A nanobody against the helical face of a DNA-binding protein

A phenylalanine sits on one of the target's helices, its ring among leucine, isoleucine and valine side chains, with lysines, arginines and glutamates farther out. The target is a DNA-binding protein from the TACK group of archaea, or possibly one domain of it, and the binder is a 124-residue nanobody. Every structure and every effect on binding described here is computed, not measured.

Target sequence: MDSDLQMSGYEPAKQSKEDEERRLLRLQILKIYLTSEARQRLNNVRMVRPELADFVENQIIQLASTGKLKRQITDEEVKEILSNIAEKERREFKIRRI

Starting nanobody: QVQLQESGGGLVQAGGSLRLSCATSTHLSGINLMAWFRQAPGKEREFVAVLDLIFRVADYANSVKNRFTISRDNAKNTVYLQMNSLKPEDTAVYYCAASDDDIFTDDPEVFDNWGQGTQVTVSS

Predicted starting complex, target first:
């Protein structure tokens, strides 16, 4: 019997006009400031480490909102950003072992 | 604790160029922000340039924009300040500073590691 489906979170938990508008604005900003190849790379990262993809996107949005980005971030630049984060994580792991 | 050592200061004629270096005791991957500040006699320390080492975004004080460039070494333990078209008003002690804060900023209170400073004197 499948009548219990009506009791579940069938309604979106956070849906509102304001939430949807913020989500669409976020997507629009990311399309402005990332090339399509850069966005694809971050989508691939999201499949493995969604928190990392969120961090990079949030920082790009913040930098864009303060006027510090003058052009789109390329795929090569995203690779470099990810490499810098990976190096930071390796250093933090090494410090914790002490 | 990160140890910072500036070098490259000196005497230069107006219109000349100078490159300052800031060597760090630790790999730059442990540092989020590197910045240059300067202090002339009788004045407060003022912001010159900042570099986010992860995202490679830089910002500059208006007085040095288009003349100064902050950059990092490929070896990643050194940050530079290339100073072109120097003016007597650029005469100051230049300090490098480091922060592990995530927020891109020119606020000196965010920087908790400072070098000893290097003197730059620009003669007219």
């Amino acid at each position: 019997m499948d009548s219990d489906l009506q009791m579940s979170g069938y309604e979106p938990a956070k849906q509102s006009k304001e939430d949807e508008e913020r989500r669409l604005l976020r997507l629009q900003i990311l399309k402005i400031y990332l090339t399509s190849e850069a966005r694809q790379r971050l989508n691939n990262v999201r499949m493995v480490r969604p928190e990392l993809a969120d961090f990079v996107e949030n920082q790009i949005i913040q930098l864009a909102s303060t006027g510090k980005l003058k052009r789109q971030i390329t795929d090569e630049e995203v690779k470099e950003i990810l490499s810098n984060i990976a190096e930071k994580e390796r250093r933090e792991f090494k410090i914790r072992r002490i | 604790q990160v140890q910072l050592q500036e070098s490259g200061g000196g005497l230069v004629q107006a219109g000349g160029s100078l490159r300052l270096s800031c060597a760090t005791s630790t790999h730059l991957s442990g540092i989020n922000l590197m910045a240059w500040f300067r202090q002339a006699p009788g004045k407060e320390r003022e912001f010159v340039a900042v570099l986010d080492l992860i995202f490679r975004v830089a910002d500059y004080a208006n007085s040095v924009k288009n003349r100064f460039t902050i950059s990092r070494d490929n070896a990643k333990n050194t940050v530079y300040l290339q100073m072109n078209s120097l003016k007597p008003e650029d005469t100051a002690v230049y300090y490098c500073a480091a922060s592990d804060d995530d927020i891109f900023t020119d606020d000196p209170e965010v920087f908790d590691n400072w070098g000893q400073g290097t003197q730059v004197t620009v003669s007219s």

Residues are numbered sequentially along each chain, not by an antibody scheme. Both chains have a Phe55, so keep track of whose is meant. At the start, the nanobody's CDR1 loop lies by target Glu87, Lys88 and Arg91. CDR2 spans the hydrophobic patch and reaches target Lys68, Glu80 and Asn84, while CDR3 meets target Leu63 and Lys68. Every change is made in the nanobody, and each candidate is compared with the parent, the best design up to that point.

1. What happens with S29V in CDR1 and V57M in CDR2? The modelled interaction gets weaker. Binder Ser29 lies against target Glu87, whereas valine meets Arg91 and Glu92. The longer Met57 keeps valine's contact with target Leu63 and extends to Leu69, but the two Phe55 rings lose touch. The added bulk may disturb the fit next door, though we cannot tell which change is responsible.

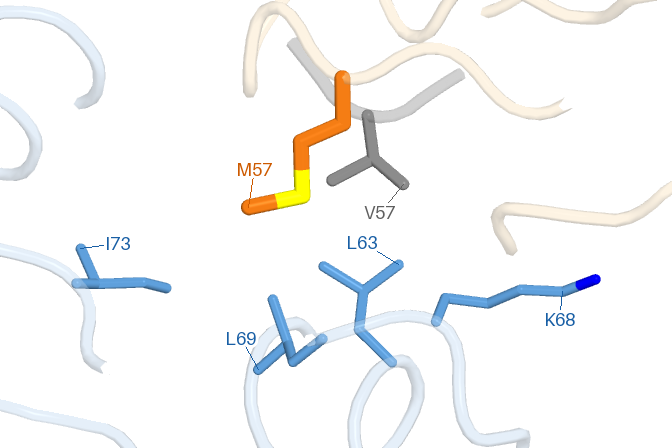
V57M, with the old side chain in gray, the new one in orange, and target Leu63, Lys68, Leu69 and Ile73 in blue. Throughout, dashed lines are the polar contacts of just the one model drawn; the text goes by what most predictions agree on, which may be fewer bonds.

2. How does the nanobody fare with T26N in CDR1 and F55L in CDR2? The predicted effect is strongly negative. Binder Thr26 has no lasting contact with the target, but binder Phe55 nestles among target Phe55, Val56, Gln59, Ile60, Leu63 and Ile81. The candidate has no reliable bound arrangement, so its contacts cannot be read. Leucine is hydrophobic too, but it plausibly fills this pocket less well than a flat ring.

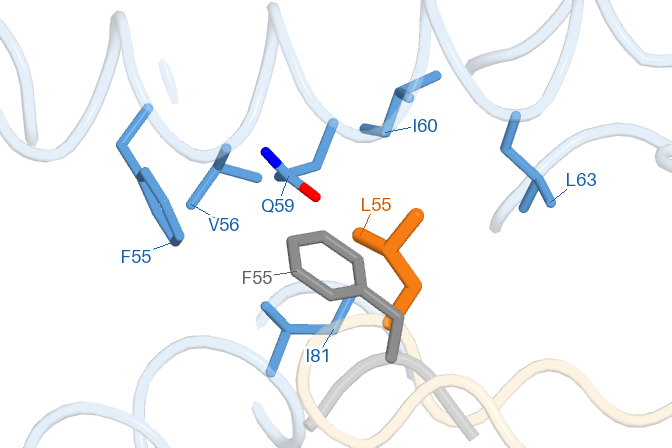
F55L beside target Phe55, Val56, Gln59, Ile60, Leu63 and Ile81.

3. Suppose we make G30A in CDR1 along with F55Y? This is expected to reduce affinity sharply. Binder Gly30 has no regular partner in the parent, and the candidate cannot be placed on the target with confidence. Tyrosine keeps the ring at position 55 but adds a hydroxyl, which may be costly to bury among mostly nonpolar side chains. Alanine could also contribute by restricting the loop's backbone.

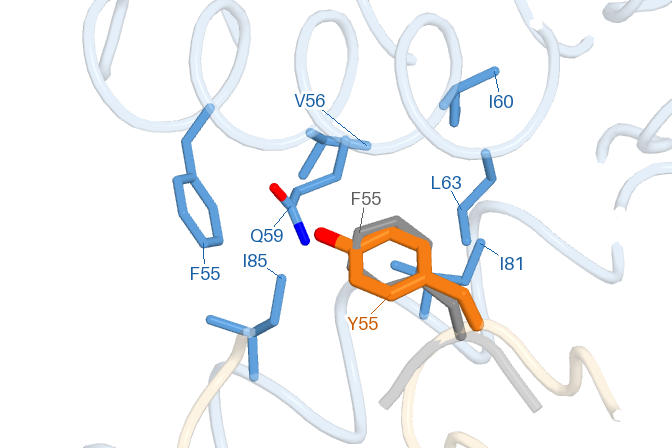
F55Y with target Phe55, Val56, Gln59, Ile60, Leu63, Ile81 and Ile85.

4. What about R56K in CDR2 together with F104Y in CDR3? The modelled interaction weakens. Binder Lys56 forms a salt bridge with target Glu80 just as arginine does, and Tyr104 rests against target Leu63 and Lys68 just as phenylalanine does. The contacts do not explain the loss, a reminder that keeping the same partners need not mean keeping the same fit.

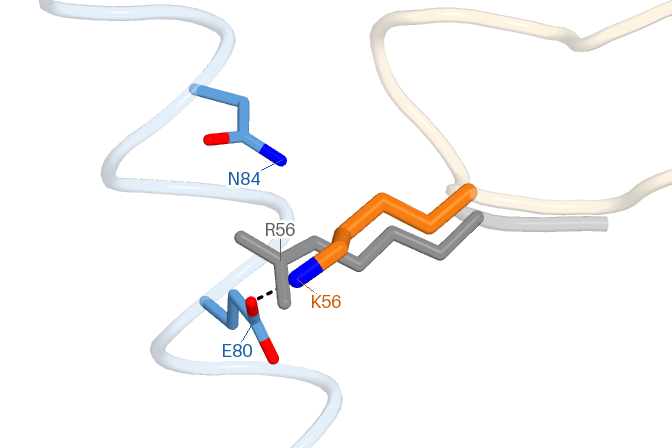
R56K near target Glu80 and Asn84.

5. And if S29V is paired with F55Y? Predicted affinity falls steeply. The parent's contacts, from Ser29 to target Glu87 and from Phe55 to the hydrophobic pocket, give way to an uncertain placement. Tyrosine has now accompanied a large loss with two different companions, while S29V came with a milder one in candidate 1. That points to the tyrosine as the main cause.

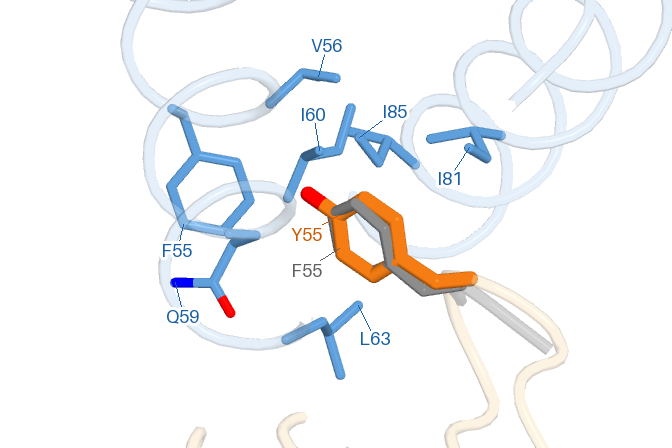
F55Y among target Phe55, Val56, Gln59, Ile60, Leu63, Ile81 and Ile85.

6. Where do S29W and F55V take us? The modelled interaction gets much weaker, and no dependable complex emerges. Tryptophan puts a large ring system where a small serine met target Glu87. Valine, meanwhile, is far shorter than binder Phe55 and would probably leave much of the target's pocket empty.

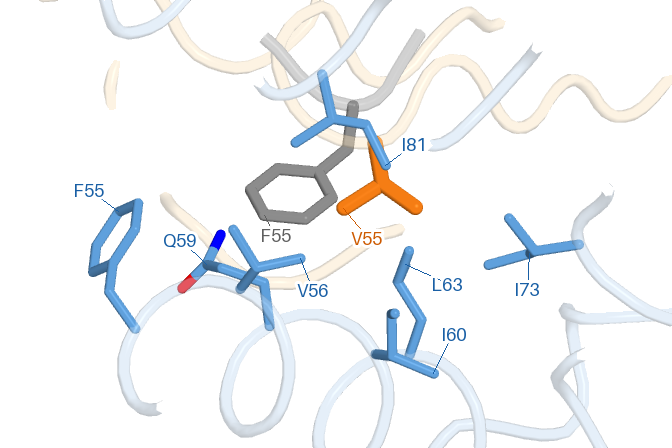
F55V with target Phe55, Val56, Gln59, Ile60, Leu63, Ile73 and Ile81.

7. What does S29W do alongside D59S in CDR2? The predicted effect is negative. Binder Asp59 forms a salt bridge with target Lys68, which an uncharged serine cannot do, and tryptophan may be awkward in serine's place by target Glu87. Either could matter. With the candidate's position on the target uncertain, both remain inferences.

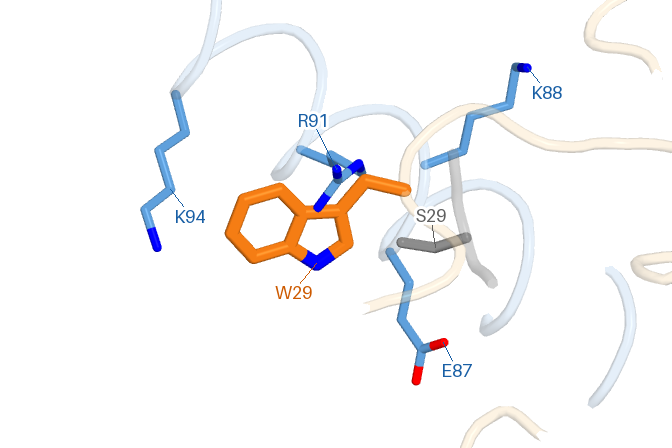
S29W, laid onto the parent's pose, with target Glu87, Lys88, Arg91 and Lys94.

8. How about S29N with F55W? The pair is expected to reduce affinity greatly, and again the binding geometry is unresolved. Asparagine is a modest step from the serine beside target Glu87, but tryptophan may be too large for the pocket that holds binder Phe55. Smaller, larger and more polar replacements at position 55 have all come with large losses. None was made alone, yet together they suggest a pocket closely matched to phenylalanine.

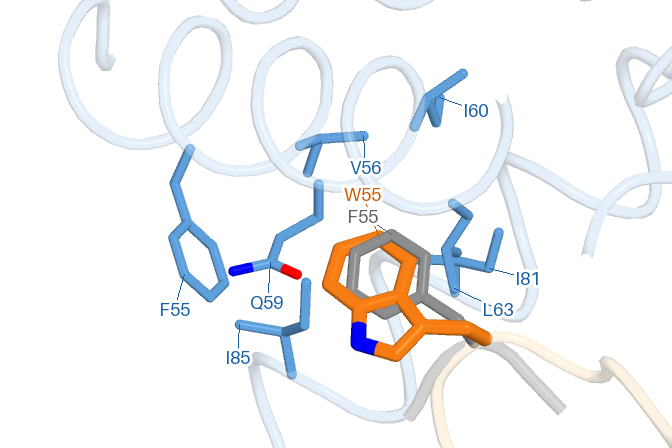
F55W beside target Phe55, Val56, Gln59, Ile60, Leu63, Ile81 and Ile85.

9. What follows from L53E and R56H, both in CDR2? The predicted effect is large and negative. In the parent, the backbone of Leu53 hydrogen-bonds to target Asn84, and Arg56 pairs with target Glu80. The candidate finds no convincing placement. It adds an acid and removes a positive charge in a loop facing a glutamate, and losing leucine may also unsettle the loop's shape. These explanations cannot be separated here.

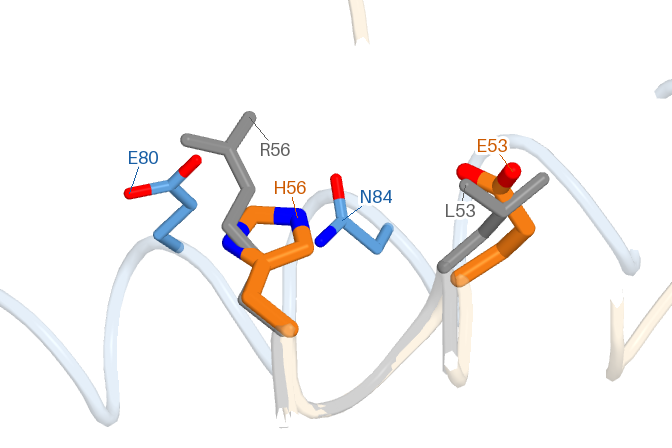
R56H and L53E with target Glu80 and Asn84.

10. What if CDR1 takes T26K and H27G? The modelled interaction becomes weaker. Binder position 26 stays away from the target as either threonine or lysine. His27, however, leans on target Arg91, and glycine gives up that contact. The missing side chain and a more flexible loop are plausible causes, although a lysine near this basic stretch of helix might also be unhelpful.

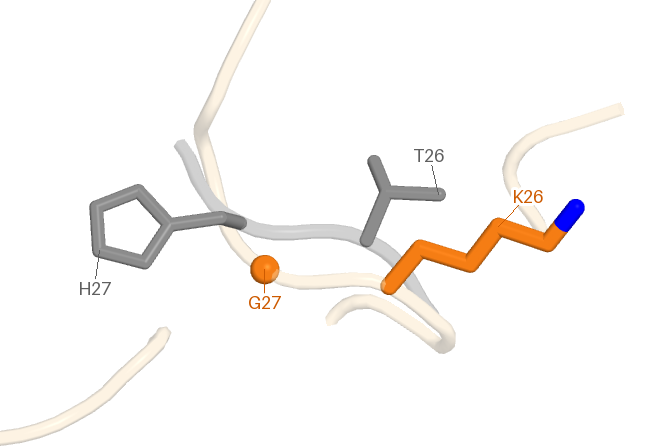
H27G and T26K, with the old binder laid onto the new pose and no target residue close enough to be drawn.

11. How do D102L and I103T in CDR3 compare with the parent? Predicted affinity is essentially unchanged. Binder Asp102 only grazes target Gln59, whereas leucine reaches the hydrophobic Phe55, Ile81 and Ile85. Position 103 swaps a faint contact with target Gln62 for one with Gln59.

The nanobody also shifts. Its Ile54 gains target Glu80 and Ile81, and Asn32 moves its hydrogen bond from target Lys88 to Asn84. Ser29 leaves target Glu87, and Leu53 loses its bond to Asn84. Gains and losses appear to cancel, and the starting design remains the parent.

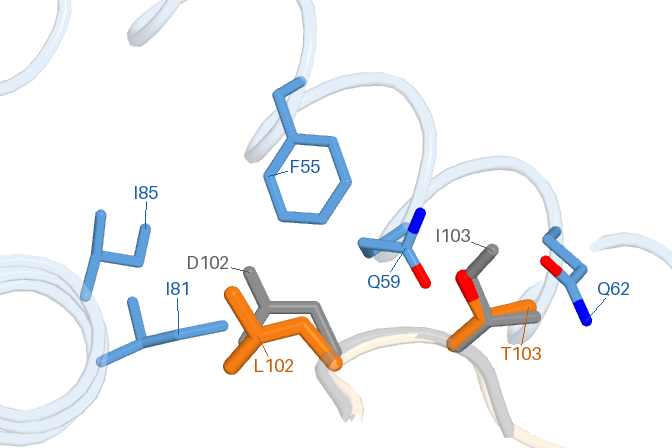
D102L and I103T, with the old binder laid onto the new pose, near target Phe55, Gln59, Gln62, Ile81 and Ile85.

12. What comes of G30L in CDR1 and I103R in CDR3? The modelled interaction gets stronger. Where glycine had no steady partner, binder Leu30 lies against target Arg91 and Ile95, and its backbone hydrogen-bonds to Lys88. Leucine suits both an isoleucine and the nonpolar stem of an arginine. Binder Arg103 loses isoleucine's light touch on target Gln62, while Asp100 gains a salt bridge with target Lys88. The contacts favor Leu30 as the explanation, but an indirect role for Arg103 is possible. Both changes pass into the new parent.

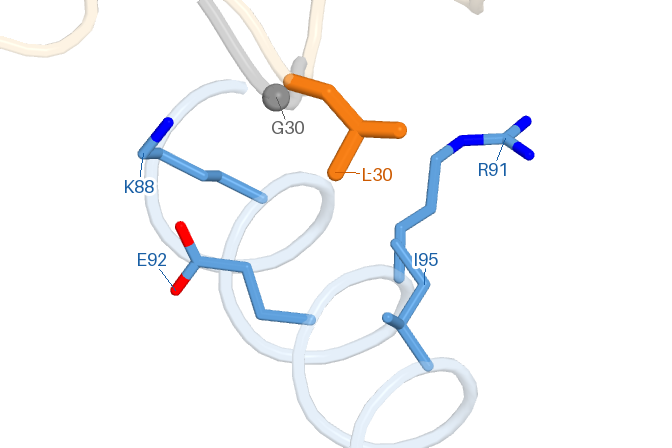
G30L with target Lys88, Arg91, Glu92 and Ile95.

13. What is the result of I54V in CDR2 with D100N in CDR3? The predicted effect is about neutral. Binder Val54 keeps the backbone hydrogen bond to target Asn84 and the contact with Ile85, though it no longer presses against Asn84. Asn100 merely brushes target Lys88 where aspartate made a salt bridge, and Leu53 loses its backbone bond to Asn84. Neither lost bond seems essential, perhaps because water competes well for exposed polar groups. The parent stays.

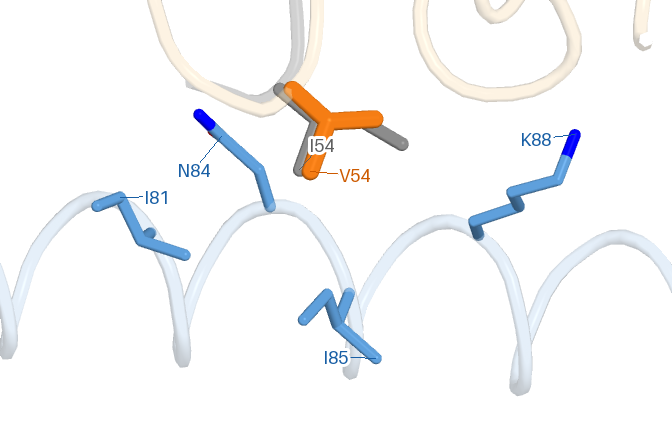
I54V near target Ile81, Asn84, Ile85 and Lys88.

14. What should we expect from I31P in CDR1 and R56V in CDR2? They are expected to enhance affinity. Binder Pro31, like isoleucine, only skims target Lys88, and Val56 stays against target Glu80 without arginine's salt bridge. The gains lie elsewhere: framework Arg72 hydrogen-bonds to target Asn84, the backbone of framework Ala75 bonds to target Arg91, and Leu30 settles against Lys88 in place of Arg91. Proline may stiffen CDR1, and the shorter valine may let the framework approach, but neither is tested alone. This candidate becomes the parent.

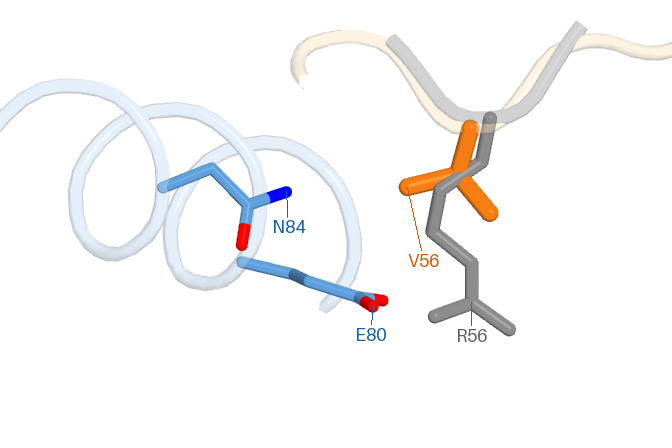
R56V beside target Glu80 and Asn84.

15. What happens when L53S in CDR2 joins D100N? The modelled interaction gets far weaker. Binder Ser53 hardly reaches target Asn84, to which leucine's backbone was bonded, and Asn100 again gives up the salt bridge to target Lys88. Binder Leu30 also loses its snug fit against target Lys88, Ile54 its fit against Asn84, and Arg72 a salt bridge with Glu80. Since D100N was tolerated in candidate 13, on the previous parent, serine is the likelier cause. The Leu53 bond was dispensable there too, so the leucine side chain may matter by holding the loops in shape.

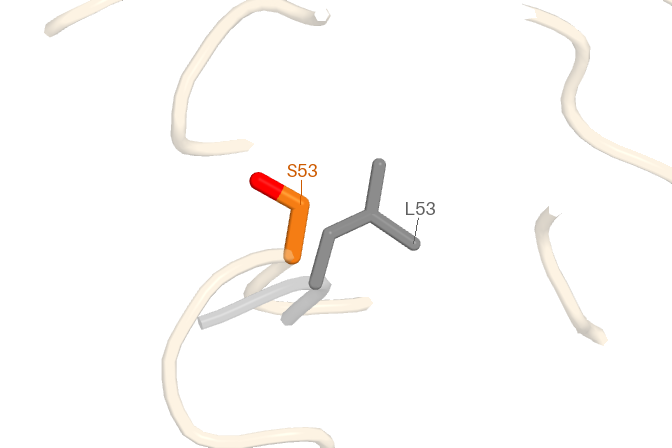
L53S, with no target residue close enough to be drawn.

16. How does the parent respond to N32Y in CDR1 and V56R in CDR2? The predicted effect is negative. Binder Tyr32 reaches target Phe55 and Lys88, where asparagine only grazed the lysine. The restored Arg56 does not recover target Glu80 and just brushes target Arg71. The framework loses the Arg72 salt bridge with target Glu80, along with hydrogen bonds from Ala75 and Asn77 to target Arg91. Either larger side chain could be displacing it, at a cost the new aromatic contact apparently does not repay.

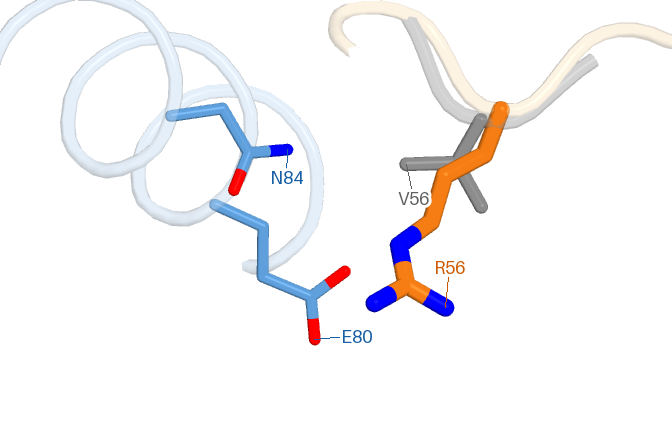
V56R with target Glu80 and Asn84.

17. And what of L28F and S29N in CDR1? The modelled interaction holds about steady. Binder Leu28 sits against target Ile95, while phenylalanine only lightly touches Ile95 and Arg91. Asn29 comes to rest on target Glu92, where serine had just a faint contact with Arg91. One contact loosens as another forms, and neither change is kept.

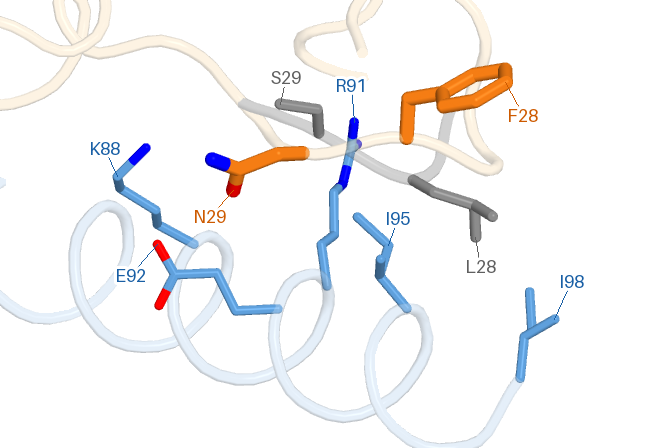
L28F and S29N with target Lys88, Arg91, Glu92, Ile95 and Ile98.

The best design is candidate 14, which carries G30L, I31P, R56V and I103R. Its predicted binding is far stronger than that of the starting nanobody, and its interface is modelled with confidence.

Final nanobody: QVQLQESGGGLVQAGGSLRLSCATSTHLSLPNLMAWFRQAPGKEREFVAVLDLIFVVADYANSVKNRFTISRDNAKNTVYLQMNSLKPEDTAVYYCAASDDDRFTDDPEVFDNWGQGTQVTVSS

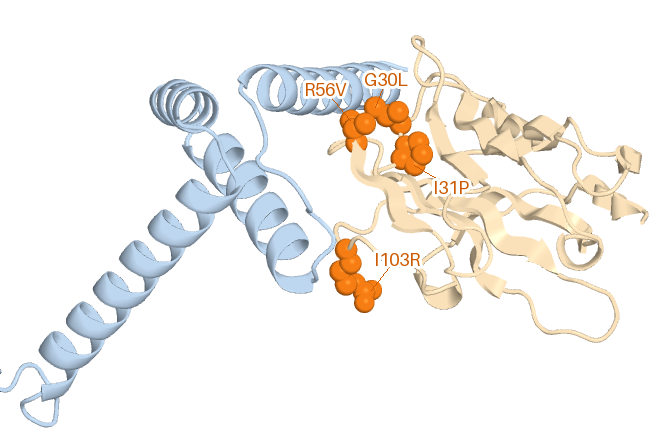
The final complex, with the target in pale blue, the nanobody in pale orange, and side chains that differ from the start as orange spheres.

What, then, does this target want? Above all, the predictions favor phenylalanine at binder position 55, in the pocket formed by target Phe55, Val56, Gln59, Ile60, Leu63 and Ile81. Around it they favor leucine at 53 and isoleucine or valine at 54, presenting the CDR2 backbone to target Asn84. On the pocket's other side, the best design keeps Val57 and an acidic Asp59 at target Lys68, with Phe104 against Leu63 and Lys68.

Along the helix from target Lys88 to Ile95, the predictions favor His27 and hydrophobic side chains such as Leu28 and Leu30. Proline at 31 with a compact valine at 56 goes with a close-fitting framework, whose Arg72, Ala75, Lys76 and Asn77 make polar bonds to target Glu80, Asn84 and Arg91. The salt bridge from binder Asp100 appears optional.

The predictions argue against replacing binder Phe55, putting a polar or charged residue at 53, stripping the side chain from 27, or adding bulk at 32 and 56 together. Because the changes all came in pairs, these preferences are firmest where several candidates agree, as they do at position 55.